A tryptophan in a loop of the target, a DUF4440 domain-containing protein, offered its backbone to a designed nanobody, beside a helical surface of small, nonpolar and charged residues. Nothing was tested at the bench, so all structures and binding outcomes here are computed predictions.

Target sequence: MTHADDDVNEAIAGELALLDPAVRASRARFEPLLDSEFVEVGSSGRRYTYEDMVAWLPDHEGGSPDNSPDGGPRYEPSSIEGVVLAPGLVHLTYETDFDGRRARRSSLWRRRSEETGWRMYYHQGTPVPSGAE

Starting nanobody: QVQLVESGGGSVQAGGSLRLSCAASGVISNIIAWGWFRQAPGKQREFVAAIYSFAGGPYYADSVKGRFTITRDNAKNTMYLQMDSLKPEDTAVYYCNARSINNNYQLDEYWGQGTQVTVSS

Modelled complex:
Amino acid sequence: MTHADDDVNEAIAGELALLDPAVRASRARFEPLLDSEFVEVGSSGRRYTYEDMVAWLPDHEGGSPDNSPDGGPRYEPSSIEGVVLAPGLVHLTYETDFDGRRARRSSLWRRRSEETGWRMYYHQGTPVPSGAE
Amino acid sequence: QVQLVESGGGSVQAGGSLRLSCAASGVISNIIAWGWFRQAPGKQREFVAAIYSFAGGPYYADSVKGRFTITRDNAKNTMYLQMDSLKPEDTAVYYCNARSINNNYQLDEYWGQGTQVTVSS
Repeated sequence: MTHADDDVNEAIAGELALLDPAVRASRARFEPLLDSEFVEVGSSGRRYTYEDMVAWLPDHEGGSPDNSPDGGPRYEPSSIEGVVLAPGLVHLTYETDFDGRRARRSSLWRRRSEETGWRMYYHQGTPVPSGAE
Repeated sequence: QVQLVESGGGSVQAGGSLRLSCAASGVISNIIAWGWFRQAPGKQREFVAAIYSFAGGPYYADSVKGRFTITRDNAKNTMYLQMDSLKPEDTAVYYCNARSINNNYQLDEYWGQGTQVTVSS
């Protein structure tokens, strides 16, 4: 297994962890997965920064696996591909189905140091209109 | 079916220590996260600690930070939770959790049956 394959696999692991609604509902679980310069652009076009994400969740919330499936829809990822763009920088692309709503997604994962590991630096999803390929 | 098995639970007095262990009954490939959760009577299950394969850390809930330490022994494929300075509030059933990715990039999740920890004042 090459170093590039390892980097892509670790970024994919982080992406899949962040797609879990139980992780996203728990600040202690998701915060260490976000880079300090993290930015996301939502489907409405609004930007959310690292500070926005940390400020929006309750100060102390223990995520529970029992809350995830019945609390709402889940993202169903597919067609995941990754490319190492530079040392410590991986670009992931994939598609999700979220309660019948498709989106194509792009994420950048960054590894600043051995101590911090891989963290999501950027994410954007673009809705796929009905009938599009 | 692979199962996680916790051990090391028991009763201690406040200020005491316990060490929990979690081992898998078989091989789990591509583990990306180990975690500990707990559930006190009448309360929802809450996060305690985690190690991610891809991130730094480990990471802890605020209520246990500085008192609990999660570690991994890769040679034995075993996860540990060292619990020091125990308080009555730590009384709960403790669950080990592991998450893995299969070759189709689907997330698999494994839970243990739980081990009781009781801290008396």

Numbering is sequential along each chain and follows no antibody scheme. At the start, the binder's CDR2 lay between the target's helices and the loop carrying W118. CDR3 reached target I12, L16 and D20, while framework residues F37 and F47 rested against target R29. Each variant was built on the running best.

## Variant 1: F54I

In CDR2, F54 lay against target E10, A13, G14 and L33 and shared a backbone hydrogen bond with W118. Predicted binding by the F54I variant trailed far behind that of the running best. No reliable pose emerged, suggesting that branched isoleucine could not replace a flat ring over the helix's small alanine and glycine.

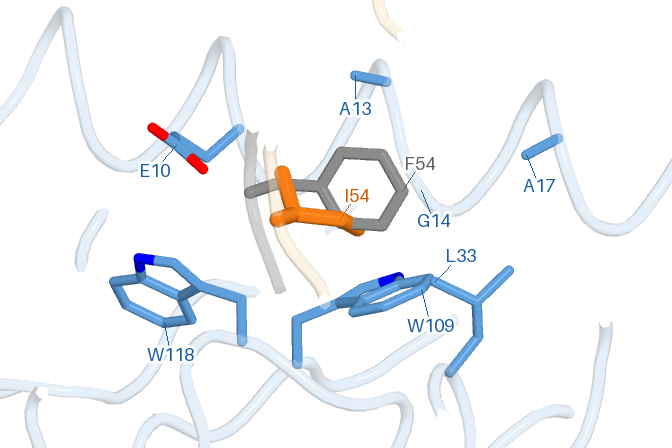
F54I near target E10, A13, G14, L33 and W118, with the old side chain gray, the new one orange and target residues blue. Dashes in these pictures mark polar contacts in a single prediction; only those that persist from model to model count as bonds in the text.

## Variant 2: Y59H+Q106R

CDR2's Y59 touched target P32 and hydrogen-bonded to R119, while CDR3's Q106 had no consistent partner. With Y59H+Q106R, the modelled complex seemed more tightly bound, and both mutations were kept. H59 retained only the P32 contact, and R106 formed a salt bridge with target E76. The charge pair may have outweighed the lost hydrogen bond, but neither mutation was tried alone.

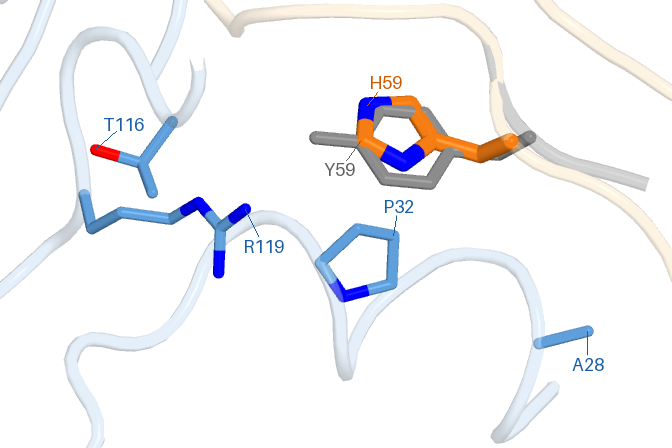
Y59H beside target A28, P32, T116 and R119.

## Variant 3: Y52W

Y52 in CDR2 hydrogen-bonded to the backbone of target R29 and leaned on L33. The Y52W variant was predicted to leave the binder far less able to bind the target. Its placement was uncertain, perhaps because the larger indole did not fit beside this helix.

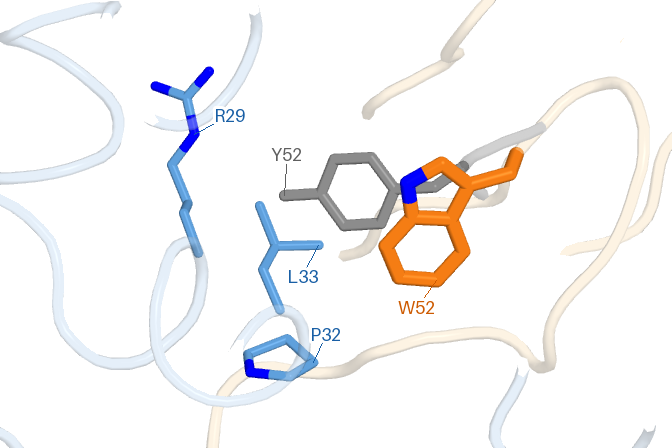
Y52W laid onto the earlier pose, with target R29, P32 and L33.

## Variant 4: A55S+G56R

In CDR2, A55 grazed target L33, T116, G117 and W118, and G56 made a backbone hydrogen bond with T116. With A55S+G56R introduced, the computed affinity for the target fell sharply. There was no dependable pose to inspect, and this pair alone could not show which mutation was responsible.

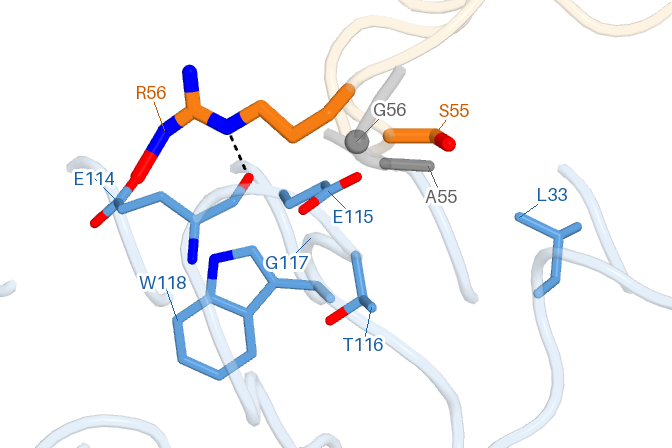
A55S+G56R with target L33 and the loop from E114 to W118.

## Variant 5: G57E

The backbone of CDR2's G57 hydrogen-bonded to that of target E115. For the binder carrying G57E, predicted association was strongly disfavored relative to the running best. The complex had no clear arrangement. In this background, a new negative charge may have been unwelcome near target E114 and E115.

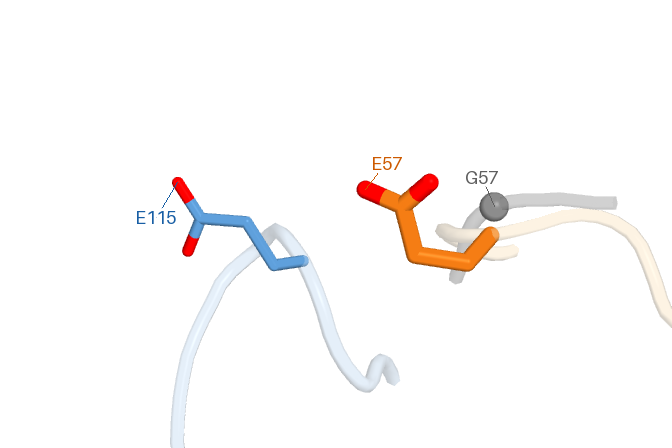
G57E laid onto the earlier pose, next to target E115.

## Variant 6: A55S+G57E

Binder A55 skimmed target L33 and the W118 loop, while G57 held the backbone of target E115. Predicted binding under A55S+G57E was severely impaired. Again no trustworthy pose appeared, so serine evidently did not rescue the glutamate.

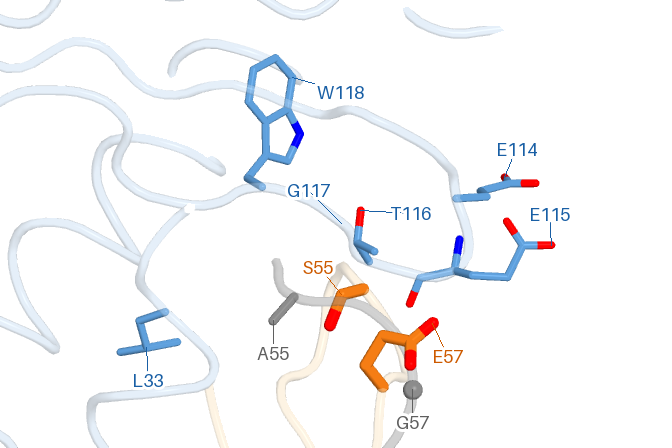
A55S+G57E laid onto the earlier pose, with target L33 and E114 through W118.

## Variant 7: A55S

Here only A55 changed, with its light contacts to target L33, T116, G117 and W118. Computed binding by the A55S variant trailed that of the running best. Serine brushed the same residues plus target P32, and its hydroxyl may have shed water without gaining a hydrogen bond in return.

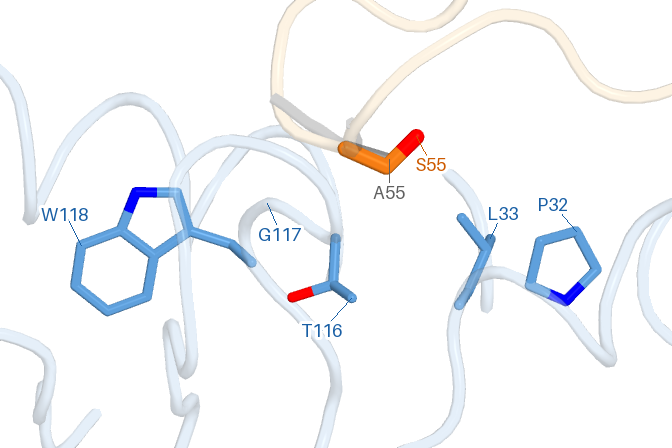
A55S among target P32, L33, T116, G117 and W118.

## Variant 8: G56S

Binder G56 met target T116 backbone to backbone. With G56S, the modelled complex seemed more loosely bound. Serine touched target E115 and T116 and hydrogen-bonded to their backbones, while binder D62 came close to the like charge of target E61. That repulsion may have contributed, but the local contacts did not explain the loss.

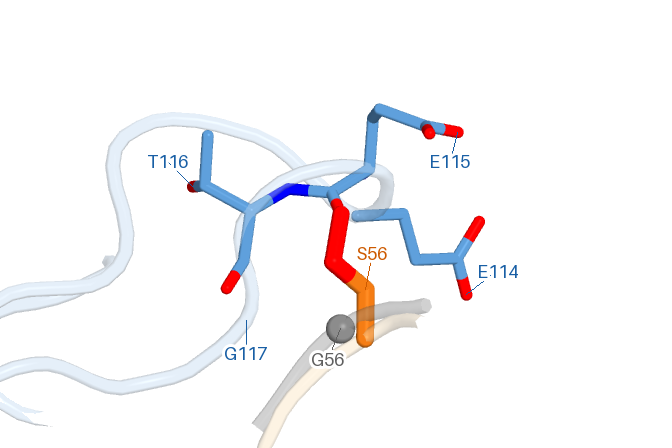
G56S beside target E114, E115, T116 and G117.

## Variant 9: I101V

I101 in CDR3 rested on target A13 and L16. The I101V variant was expected to leave the binder about as able to bind, and it was not kept. Valine reached only L16, suggesting that this position's contact with A13 was dispensable.

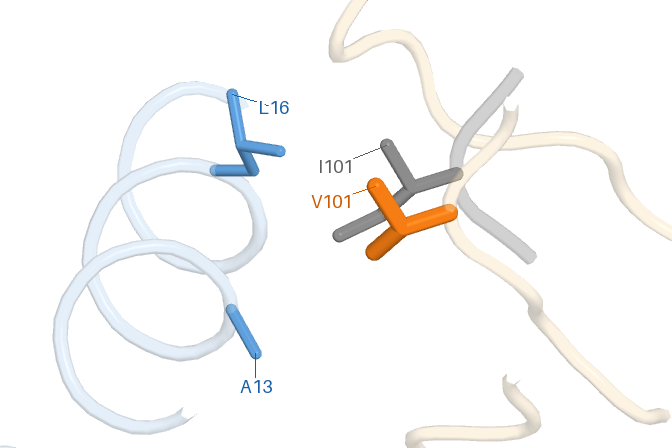
I101V facing target A13 and L16.

## Variant 10: I32L+R106I

CDR1's I32 touched target A13, and CDR3's R106 paired with target E76. With I32L+R106I introduced, predicted affinity fell steeply. No convincing pose remained. Isoleucine could not form the salt bridge, and leucine may have fitted differently against A13, but their effects could not be separated.

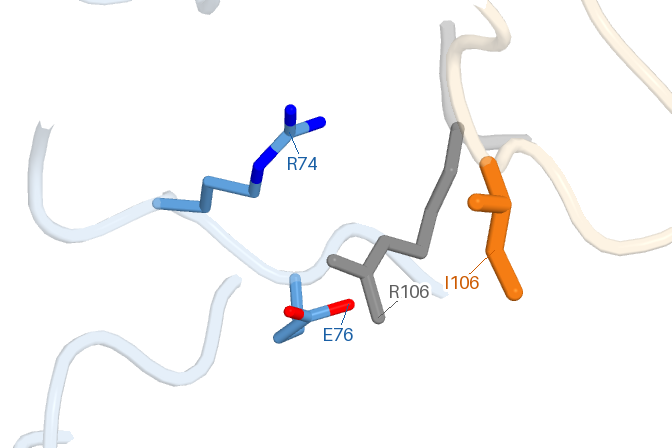
R106I near target R74 and E76.

## Variant 11: L107F

L107 in CDR3 lay against target L16 and D20. For the binder carrying L107F, computed association was roughly on par with the running best, so leucine stayed. The ring contacted target L16 and A17, while binder G56 lost its hydrogen bond to target T116. Gains and losses may have cancelled.

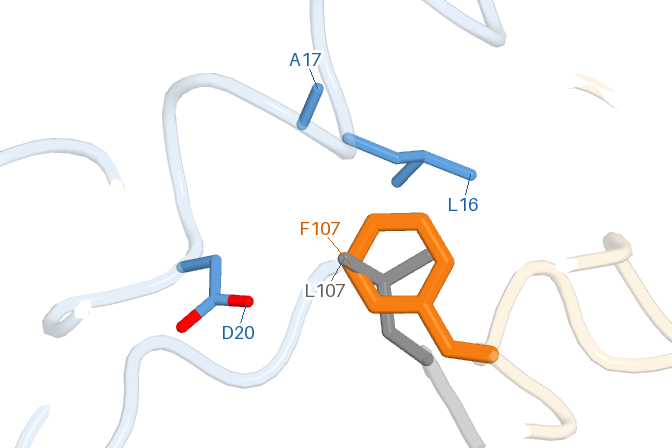
L107F with target L16, A17 and D20.

## Variant 12: F54L

Binder F54 still covered target E10, A13, G14 and L33, its backbone bonded to W118. Modelled binding under F54L was greatly impaired. Like isoleucine, leucine gave no reliable placement, implying that this spot needed the ring's size or flatness as well as its hydrophobicity.

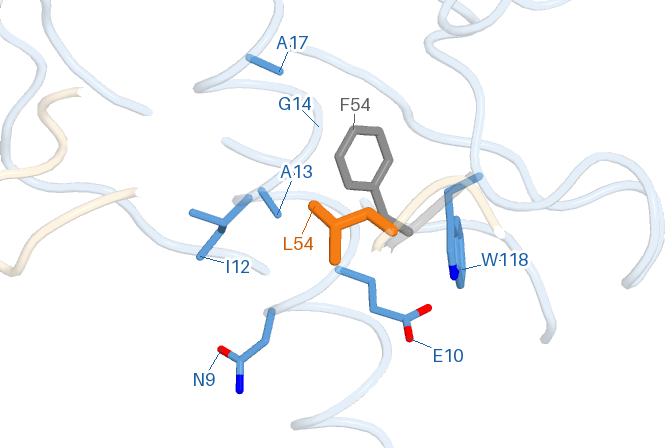
F54L laid onto the earlier pose, near target E10, A13, G14 and W118.

## Variant 13: I101M

Binder I101 spanned A13 and L16 on the target helix. Predicted binding by the I101M variant surpassed that of the running best, and the mutation was carried forward. Methionine kept both contacts and added target N9 and I12, although binder Y105 lost touch with L16. The longer, flexible chain probably followed the helix for an extra turn.

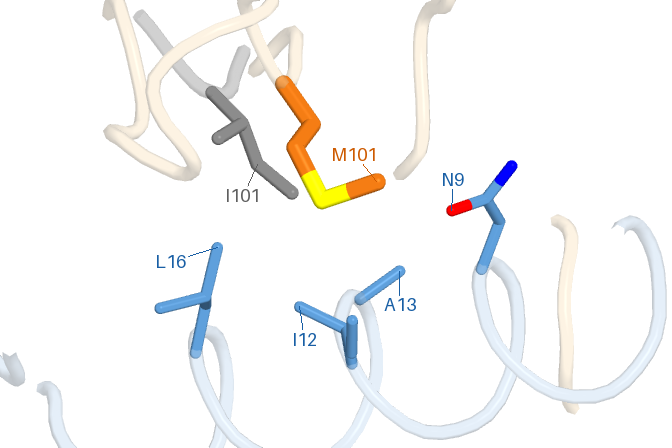
I101M along target N9, I12, A13 and L16.

## Variant 14: G56R

Binder G56 contributed only its backbone hydrogen bond to target T116. With G56R, the modelled complex seemed more tightly bound, making this the running best. Arginine formed salt bridges with target E10 and E114, hydrogen-bonded to the E114 backbone and lay along E115, T116 and G117. Binder Y52 lost its bond to target R29.

A long, positive side chain likely suited this acidic patch in a way serine could not. Variant 4's loss may therefore have reflected the accompanying A55S or the absence of M101.

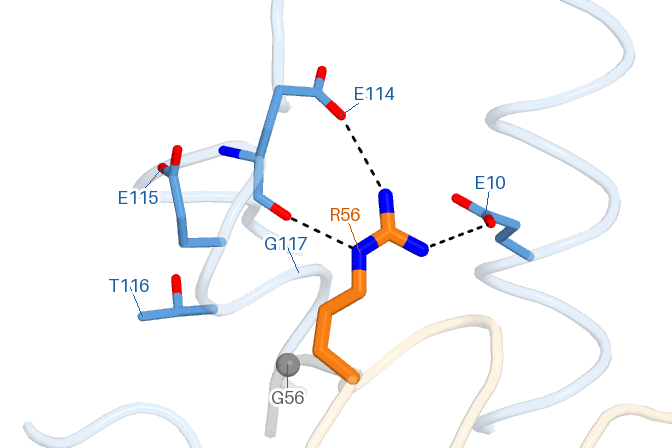
G56R with target E10 and E114 through G117.

## Variant 15: Y52W

By now, binder Y52 touched only target L33. The Y52W variant was predicted to leave this binder much less able to bind. The nanobody took a different pose, with W52 against target D5 and hydrogen-bonded to N9. Since the tyrosine's hydrogen bond was already gone, bulk seemed the likelier problem.

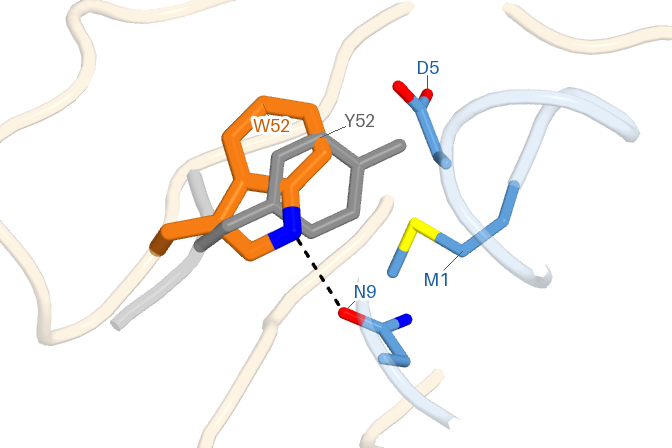
Y52W with the old binder laid onto the new pose, near target M1, D5 and N9.

## Variant 16: Y52W+A55S

Binder Y52 leaned on target L33, and the backbone of A55 now hydrogen-bonded to target R119. With Y52W+A55S introduced, computed affinity fell a long way. Neither new residue held a stable contact. The pose shifted, separating binder F37 from target R29 and binder F54 from target A13 and G14. Each mutation had been unfavorable alone, so both may have contributed.

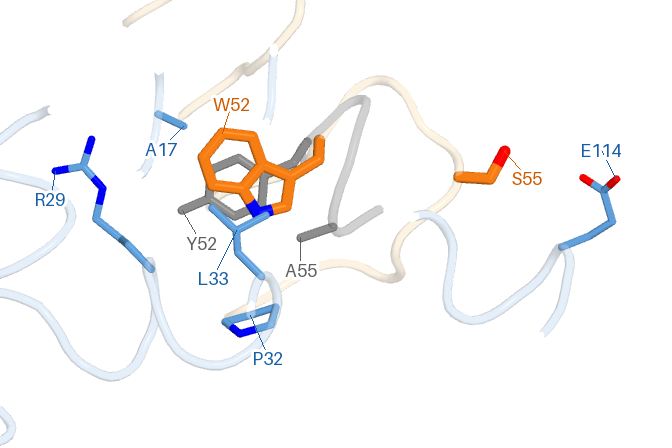
Y52W+A55S with the old binder laid onto the new pose, near target A17, R29, P32, L33 and E114.

## Variant 17: G57E+R99L

Binder G57 no longer had a regular partner, while CDR3's R99 formed a salt bridge with target D20 close to the positive target R29. For the binder carrying G57E+R99L, predicted association was disfavored relative to the running best.

E57 paired with target R119, but L99 only grazed target V23 and R29. Binder R45, Y52 and Y105 gained contacts, while R56 and M101 lost some. Losing the D20 bridge plausibly cost more than relieving the repulsion gained, though R99L was never tried alone.

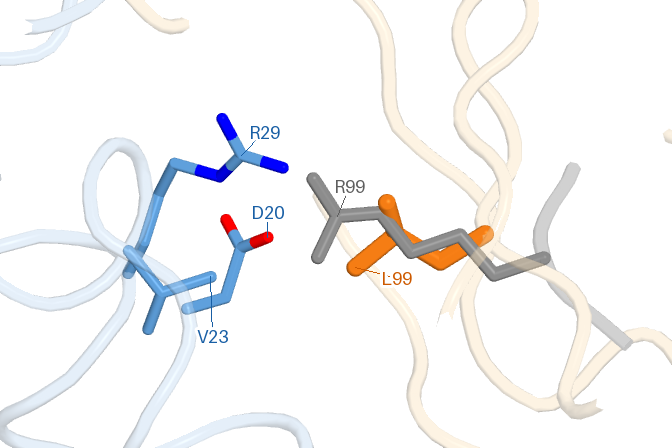
R99L beside target D20, V23 and R29.

## What the predictions favor

The best design was variant 14, carrying Y59H+Q106R+I101M+G56R, and it was predicted to bind far better than the start.

Final nanobody: QVQLVESGGGSVQAGGSLRLSCAASGVISNIIAWGWFRQAPGKQREFVAAIYSFARGPHYADSVKGRFTITRDNAKNTMYLQMDSLKPEDTAVYYCNARSMNNNYRLDEYWGQGTQVTVSS

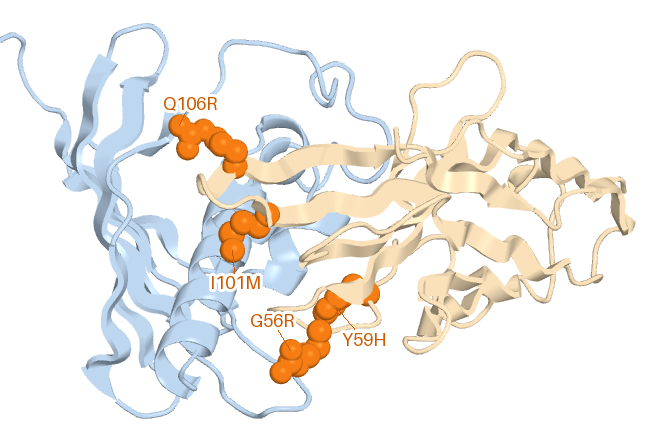
The final complex, with the target pale blue, the binder pale orange and side chains that differ from the start as orange spheres.

In CDR2, the predictions favored phenylalanine at 54 over target A13 and G14, tyrosine at 52 against L33, and arginine at 56 reaching E10 and E114. In CDR3, they favored a long, flexible methionine at 101 along the helix, and accepted leucine or phenylalanine at 107. Binder H59 and R106 were supported only as a pair, and R106 ended up contacting target P77 instead of E76. The best design also retained binder R99 at target D20, and framework F37 and F47 against target R29.

The predictions argued against isoleucine or leucine at binder position 54, tryptophan at 52, serine at 55 or 56, and glutamate at 57. Alanine at 55 and glycine at 57 remained the preferred residues beside the target's W118 loop.